Our starting design is a nanobody of 126 residues, modelled against Gin, the inhibitor of sigma-G from Bacillales. It sits with CDR1 and CDR2 against one stretch of the target and its long CDR3 spread over the neighbouring strands and loops. Every structure and every effect on binding here is computed, and none has been measured.

The target sequence is: MTSIIDRMISINNYKNKVKWCVICDQGWVEILKEAKSNKLILCCSECESTWEHPNYVHNAEKASSTDELLVEPDDDEIKHWEKYIIER

The starting nanobody is: QVQLVESGGGLVQPGGSLRLSCAASGSFSNVAYIGWYRQAPGKQRELVAHITSDGTLKYADSVKGRFTISRDNAKNTVYLQMNSLKPEDTAVYYCNEQAAYSPGRGYYDSGPSSSWGQGTQVTVSS

Structure prediction before any mutation:
């Protein structure tokens, strides 16, 4: 039973989505940024599995983890990975 | 809500120094870092320096050894000491506070995760 509010929350919960997570099957892999290194990283919104590049996010064996704080990057920072982002 | 106000910019000769200040009113509940970015005309905004929540400092390679970021927690203010300034340092300097990403919390948090000041102009010219 999905309300309009629940659907709107689900639609807006994730930014810069690349792939539905192959590890947990419960969240989106998003483009994020490591706070200390300022490097981009892929991270599942639910299980927090990480990948170094969008090309690897389909591969569970290439998944890793991080203890680093992550932040949402600017649109300018992810411009070279825009082609990997699933619309909405 | 976080409001950031920069000050201390100006015109200075090459080799000179300036100290920028960023006064913050409020803070995100889970801060990842606070620091400085800059944007020169026609270029993308770039990191200059930031302090992560655990106190770790990060500098862009182009400013290492010349710029020093520091924080005065009592005044809720972050500083950027800029020494040995070069014409290439000419830019608008922005203070930024960035909230940490929290997995799964996006369901209930639709507000901005980043706060920016209005910027202060630094011009290095003979």
């Amino acid at each position: 039973m999905t309300s309009i509010i629940d659907r709107m929350i689900s639609i807006n919960n994730y930014k810069n989505k690349v792939k539905w997570c192959v590890i947990c099957d419960q969240g989106w892999v998003e483009i994020l940024k490591e706070a200390k290194s300022n490097k981009l990283i892929l991270c599942c919104s639910e299980c927090e599995s990480t990948w170094e590049h969008p090309n690897y996010v389909h591969n569970a064996e290439k998944a890793s983890s991080t203890d680093e704080l992550l932040v949402e990057p600017d649109d300018d920072e992810i411009k070279h990975w825009e082609k990997y982002i699933i619309e909405r | 809500q976080v409001q950031l106000v920069e000050s201390g910019g100006g015109l200075v000769q090459p080799g000179g120094s300036l100290r920028l200040s960023c006064a913050a009113s409020g803070s995100f509940s889970n801060v990842a870092y606070i620091g400085w970015y800059r944007q020169a005309p026609g270029k993308q905004r770039e990191l200059v320096a930031h302090i992560t929540s655990d106190g770790t400092l990060k500098y862009a390679d182009s400013v290492k050894g010349r710029f020093t970021i520091s924080r005065d927690n009592a005044k809720n203010t972050v500083y950027l000491q800029m020494n040995s300034l070069k014409p290439e340092d000419t830019a608008v300097y922005y203070c930024n506070e960035q909230a940490a990403y929290s997995p799964g919390r996006g369901y209930y948090d639709s507000g901005p995760s980043s706060s920016w000041g209005q910027g202060t102009q630094v011009t290095v010219s003979s």

Numbering runs sequentially along each chain, without an antibody scheme. The binder's Tyr33 and Tyr37 hydrogen-bond to the target's Lys33, while its Thr52, Asp54 and Thr56 gather around the target's Lys36. From CDR3, Gln98, Tyr101, Pro103, Gly104, Tyr107 and Ser113 all reach the target. This design is the current lead, and each new one is made from, and compared with, the lead of the moment.

We begin with Y101K, in CDR3, and predicted binding is far weaker. The tyrosine lies against the target's Leu32, Leu70 and Val71, hydrogen-bonds to Glu30 and pairs its backbone with that of Leu70. With lysine, no reliable pose emerges. A positive charge might seem to suit Glu30, but a thin, flexible chain is probably a poor replacement for a ring on this hydrophobic patch.

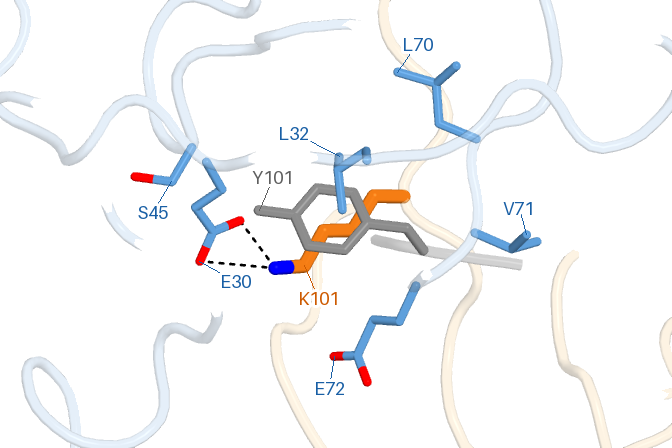
Y101K near the target's Glu30, Leu32, Leu70 and Val71, with the old side chain in gray, the new one in orange and target residues in blue. Only one of the repeated predictions is pictured each time, with dashes for its possible hydrogen bonds; the discussion ignores those that don't recur across predictions.

Y107H and S113T together give stronger predicted binding. Tyr107 had a backbone hydrogen bond to the target's Asn13, whereas histidine rests against Tyr14. Threonine keeps the serine's hydrogen bond to the target's Glu72 and, with its extra methyl group, also packs against that residue. The binder's Tyr101 gains contact with Glu30 as well. We cannot divide the credit, and both substitutions enter the current lead.

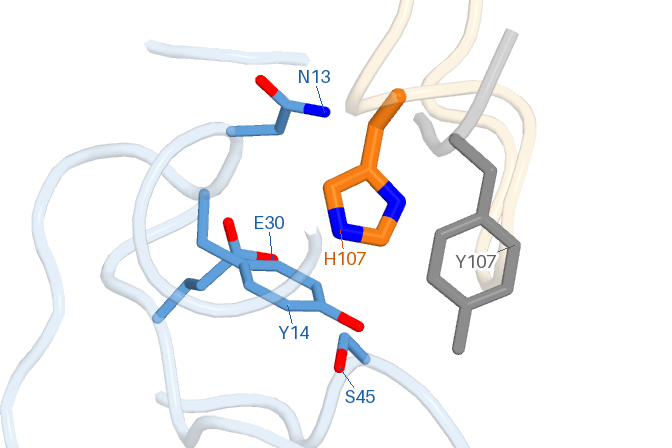
Y107H beside the target's Asn13 and Tyr14, with the old binder laid onto the new pose.

With T56D, in CDR2, predicted binding is essentially unchanged. Aspartate keeps the threonine's contact with the target's Lys36 and adds a salt bridge. The binder's Asp54 already pairs with that lysine, so a second negative charge may have little to offer. Thr56 stays.

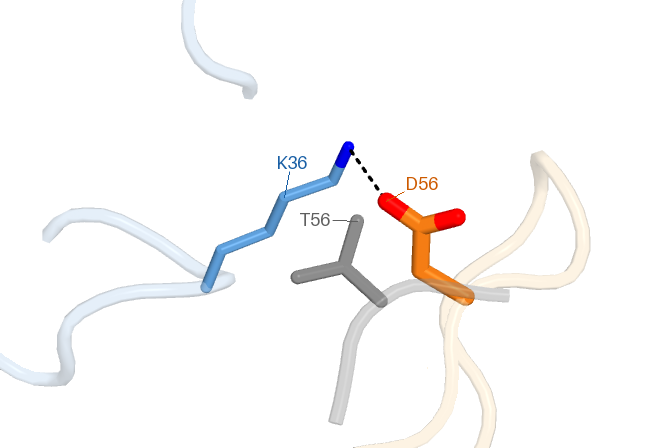
T56D next to the target's Lys36.

Next come Y101R and T113K, which make predicted binding much weaker. The complex cannot be modelled with confidence, so we know only what is given up: the ring on the Leu32, Leu70 and Val71 patch, and the threonine's hydrogen bond to Glu72. Offering positive charges near two target glutamates evidently does not compensate. Lysine alone at 101 did similar damage, so losing the ring may be explanation enough.

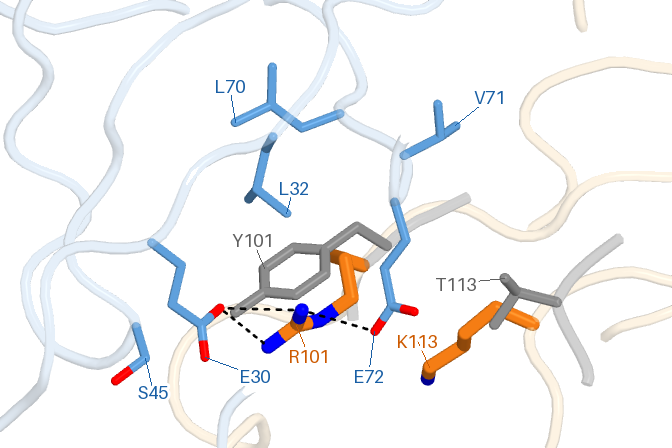
Y101R and T113K with the target's Glu30, Leu32, Leu70, Val71 and Glu72.

For A100V with P103K, both in CDR3, predicted binding is again far weaker. Ala100 only grazes the target's Leu69, Leu70 and Val71, while Pro103 leans on Glu48, in a strand. The variant has no dependable pose. Proline restricts the backbone, so replacing it may loosen the loop, although the valine could also contribute.

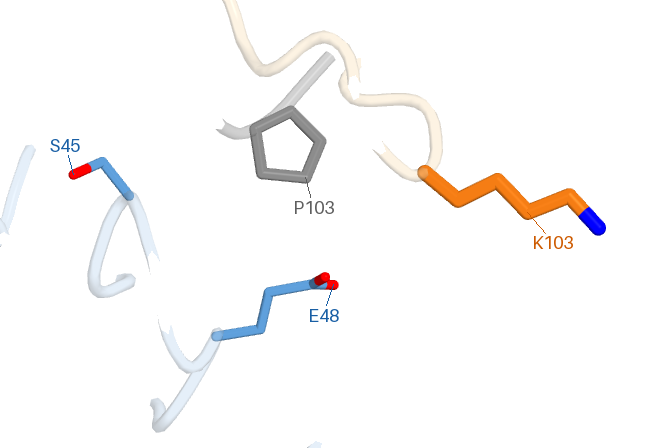
P103K near the target's Ser45 and Glu48, with the variant laid onto the earlier pose.

D54E, in CDR2, leaves predicted binding weaker. Aspartate forms a salt bridge with the target's Lys36, but glutamate merely brushes Lys36 and Leu69. The charge is the same and the chain is one carbon longer, which suggests that this pairing depends on reach as well as charge. We keep Asp54.

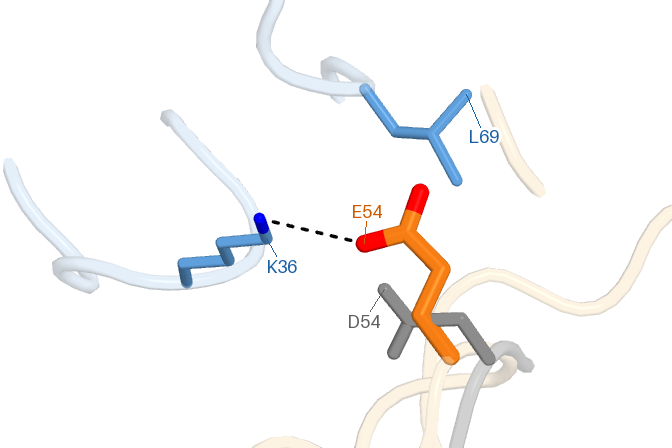
D54E with the target's Lys36 and Leu69.

Combine Y33E in CDR1 with Y108F in CDR3, and predicted binding is far weaker. The binder's Tyr33 hydrogen-bonds to the target's Lys33 and packs against Ala35 and Val71, while its Tyr108 touches Asn13. No convincing pose is found for the pair. Position 108 loses only a hydroxyl, whereas 33 trades a whole ring for a charge, making it the likelier cause, though this design cannot separate them.

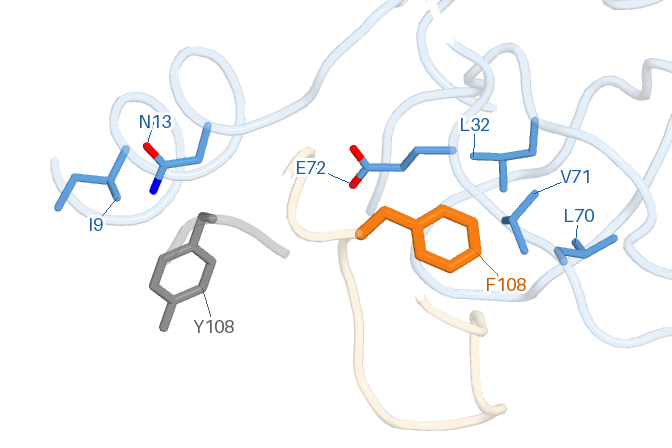
Y108F near the target's Ile9 and Asn13, with the variant laid onto the earlier pose.

Y108N on its own makes no real difference to predicted binding. The ring's contact with the target's Asn13 gives way to a faint touch on Ile11 and Asn12, and the binder's Arg105 picks up a backbone hydrogen bond to Glu46. The ring at 108 thus seems dispensable, which adds to the suspicion on Y33E. The current lead stands.

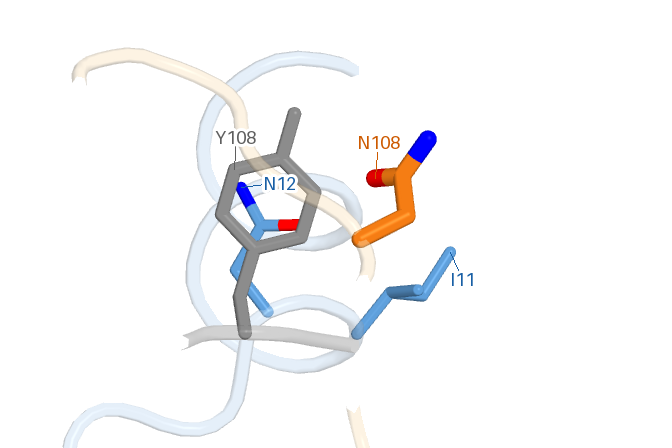
Y108N near the target's Ile11 and Asn12, with the old binder laid onto the new pose.

Now take Q98M, Y101V and H107Y, all in CDR3: predicted binding is much weaker. In the lead, Gln98 lies against the target's Val71 and His107 against Tyr14; the variant cannot be placed reliably. Tyrosine at 107 was compatible with the starting pose, so suspicion falls on the other two. Valine at 101 is hydrophobic, but probably too short to cover what the ring covers.

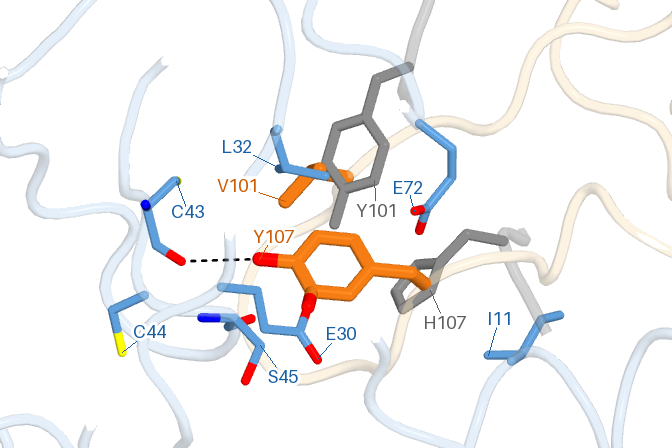
H107Y and Y101V with the target's Ile11, Glu30, Leu32 and Ser45.

Predicted binding is also far weaker with Y101A and T113L. Alanine leaves only a methyl group for the hydrophobic patch, and leucine has no hydroxyl to offer the target's Glu72. The pose becomes uncertain. Either loss could matter, but the result fits the other designs that remove the ring at 101.

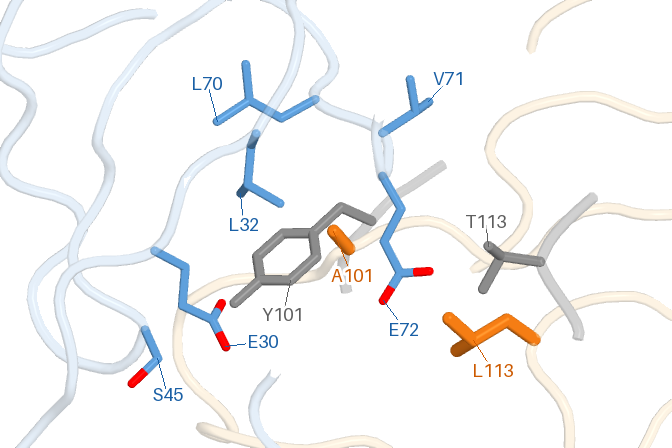
Y101A and T113L with the target's Glu30, Leu32, Leu70, Val71 and Glu72.

A99V with R105L, in CDR3, gives weaker predicted binding. Valine, like alanine, scarcely reaches the target's Val71, and leucine loses the arginine's slight contact with Asp6. Elsewhere, the binder's Tyr101 stops packing against Glu30, and Thr113 against Glu72. The substituted residues touch so little that the cost may be indirect, through a shift of the loop.

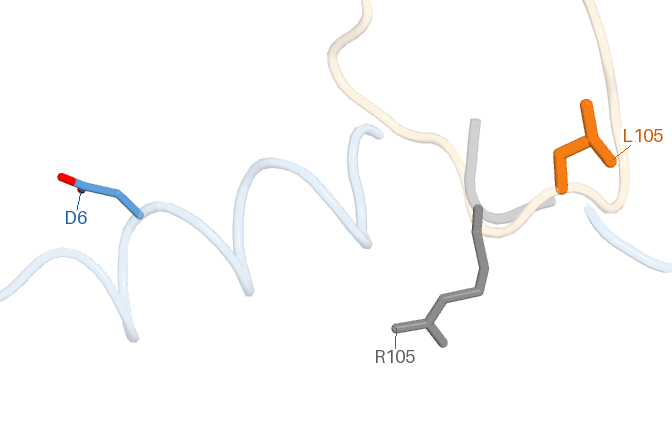
R105L near the target's Asp6.

When Q98W joins A99S, predicted binding is far weaker. Both original residues face the target's Val71, Gln98 closely and Ala99 marginally, and no trustworthy pose remains to inspect. Tryptophan may be too bulky here, or serine may disturb the base of CDR3. Neither is carried forward.

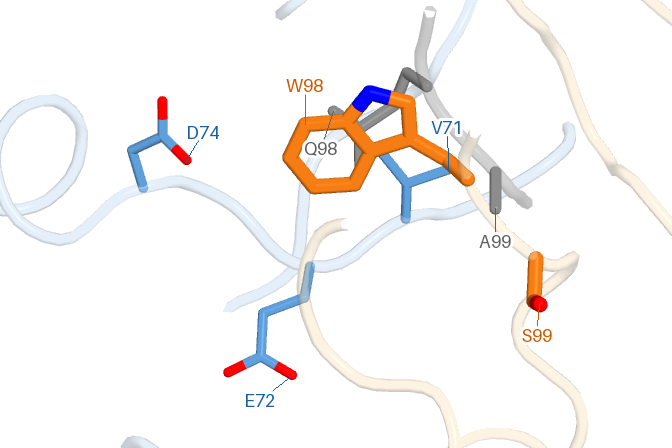
Q98W and A99S with the target's Val71, Glu72 and Asp74.

Our next design carries I34T, T52F and A100I, one in each CDR, and its predicted binding is stronger. Phenylalanine at 52 extends the threonine's contact with the target's Lys36 to Ala35, and isoleucine at 100 settles against Leu69, which alanine hardly reached. Position 34 makes no steady target contact either way. The binder's Thr56 gains a hydrogen bond to Lys36, while its His50 loses one to the backbone of Ala35. Added hydrophobic contact on two target loops is a plausible explanation, though no substitution is isolated. All three join the current lead.

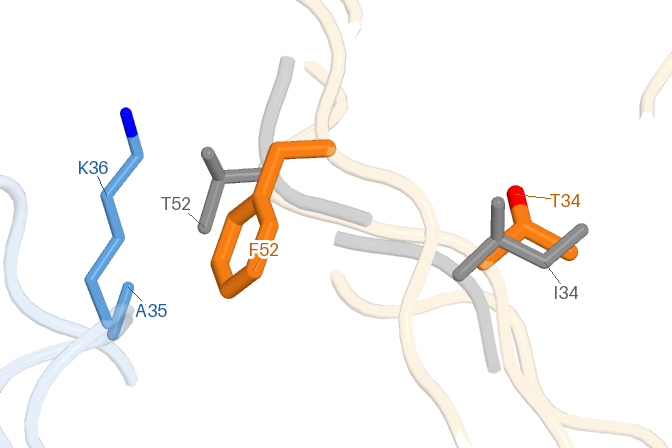
T52F and I34T with the target's Ala35 and Lys36.

F52W and T56P, both in CDR2, make predicted binding much weaker. Tryptophan still covers the target's Ala35 and Lys36, but proline loses the threonine's hydrogen bond and packing with Lys36. The visible loss is at 56, where proline may also distort the backbone, although we cannot rule out a cost from the larger ring.

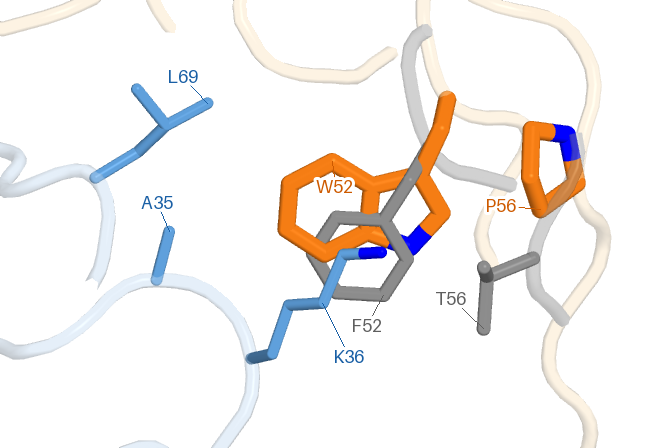
F52W and T56P with the target's Ala35, Lys36 and Leu69.

With Y101W alone, predicted binding is stronger. Tryptophan gives up the tyrosine's hydrogen bond and packing with the target's Glu30. It keeps Leu32, Leu70, Val71 and the backbone pairing with Leu70, and now reaches Cys43 and Ser45 too. Broad, flat coverage appears to matter more here than the hydroxyl does. This becomes the current lead.

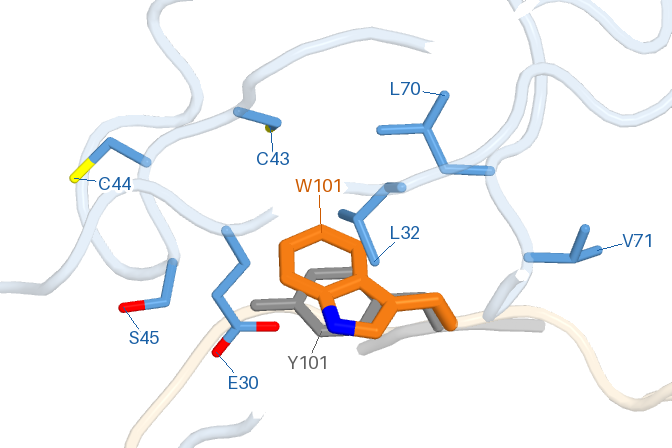
Y101W among the target's Glu30, Leu32, Cys43, Ser45, Leu70 and Val71.

F52K, W101L and Y108N together leave predicted binding far weaker, with no credible pose. Lysine replaces the ring beside the target's Ala35 and Lys36, bringing like charges close, and leucine replaces the broad ring at 101. Y108N was harmless earlier, so the other two are the likelier causes. Leucine's showing is consistent with 101 needing more than just hydrophobicity.

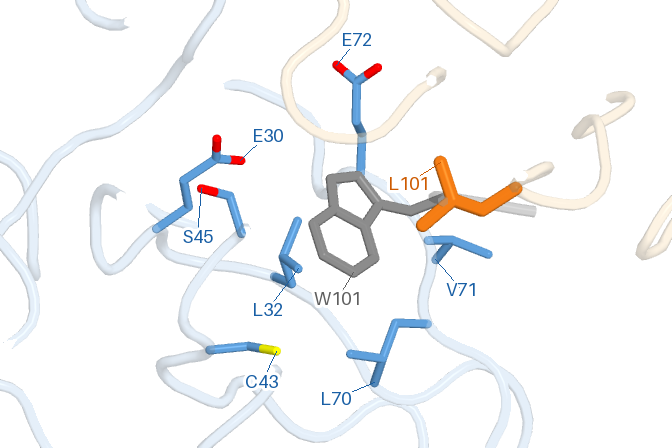
W101L near the target's Leu32, Cys43, Leu70 and Val71, with the variant laid onto the earlier pose.

For W101Y with R105Y, predicted binding is weaker. Tyrosine at 101 recovers the target's Glu30 but gives up Cys43 and Ser45. In the current lead, Arg105 has a salt bridge and a backbone hydrogen bond with Glu46, whereas tyrosine only skims that residue, Ile9, Asn13 and Tyr14. New contacts from the binder's His107 to Asn13 do not make up the difference. Undoing the tryptophan could account for this, so the arginine's share is unclear.

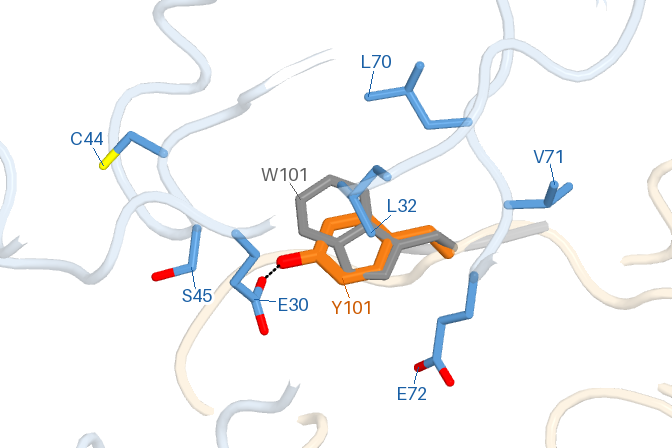
W101Y with the target's Glu30, Leu32, Ser45, Leu70 and Val71.

T56F and Y108E leave predicted binding about where it was. Phenylalanine lies against the target's Lys36 without the threonine's hydrogen bond, and glutamate, like the tyrosine it replaces, hardly meets Asn13. The binder's Arg105 loses its backbone hydrogen bond to Glu46. Both substituted positions seem fairly tolerant, and the current lead is kept.

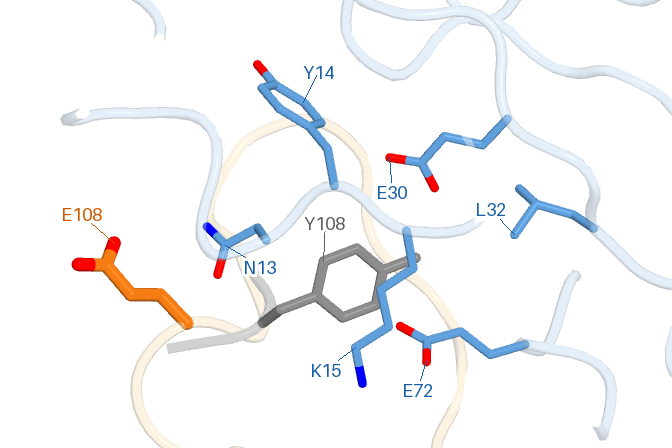
Y108E near the target's Asn13, Tyr14 and Lys15.

With F52A in CDR2 and G106H in CDR3, predicted binding is weaker. Alanine loses the target's Ala35 and only just reaches Lys36, while histidine packs against Asn13 and Tyr14, where glycine made little contact. Hydrogen bonds form from the binder's Tyr37 to Lys33 and His107 to Glu46, but those from Thr56 to Lys36 and Arg105 to Glu46 disappear. Losing the ring at 52 may outweigh the gains, or the loop may need glycine's flexibility.

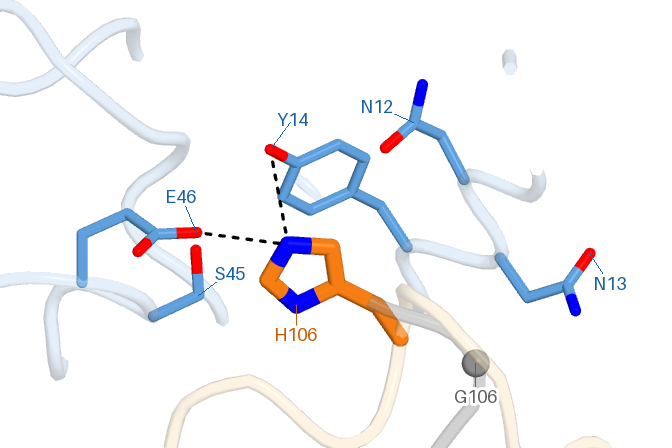
G106H near the target's Asn13 and Tyr14, with the old binder laid onto the new pose.

The best design overall is therefore the lead that acquired Y101W, which also carries I34T, T52F, A100I, Y107H and S113T. Its predicted binding is far stronger than that of the start, and its interface is modelled with confidence.

Its sequence is: QVQLVESGGGLVQPGGSLRLSCAASGSFSNVAYTGWYRQAPGKQRELVAHIFSDGTLKYADSVKGRFTISRDNAKNTVYLQMNSLKPEDTAVYYCNEQAIWSPGRGHYDSGPTSSWGQGTQVTVSS

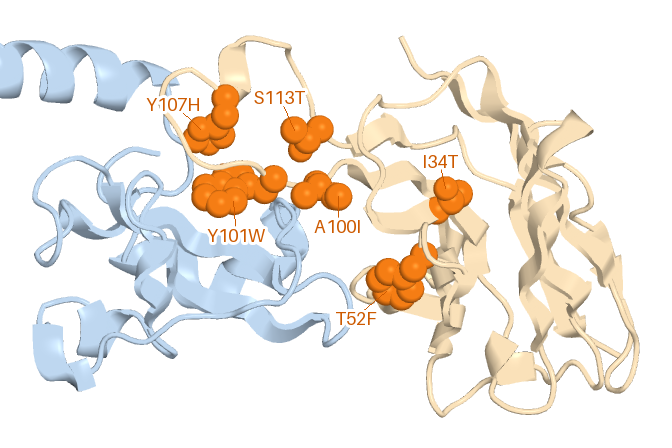
The whole final complex, with the target in pale blue, the binder in pale orange and the side chains that differ from the start as orange spheres.

So what does this target want? Above all, the predictions favor a large aromatic ring at binder position 101, with tryptophan ahead of tyrosine, covering the target's Leu32, Cys43, Leu70 and Val71. At the target's Ala35 and Lys36, they favor a short acid at 54 and, less certainly, phenylalanine at 52 and the original Tyr33. The rest of the favored CDR3 interface pairs the binder's Gln98 with Val71, Ile100 with Leu69, Pro103 with Glu48, Gly104 with the backbone of Ser45, Arg105 with Glu46 and Thr113 with Glu72, although none of these is tested alone.

Positions 56 and 108 allow some variety, with no predicted gain. The predictions argue against a charged or aliphatic residue at 101 and a longer acid at 54, and, from combined substitutions, they advise caution with proline at 56, bulk at 98 and removing Pro103. Throughout, they favor side chains that fit and cover the surface over charges added simply because an opposite charge lies nearby.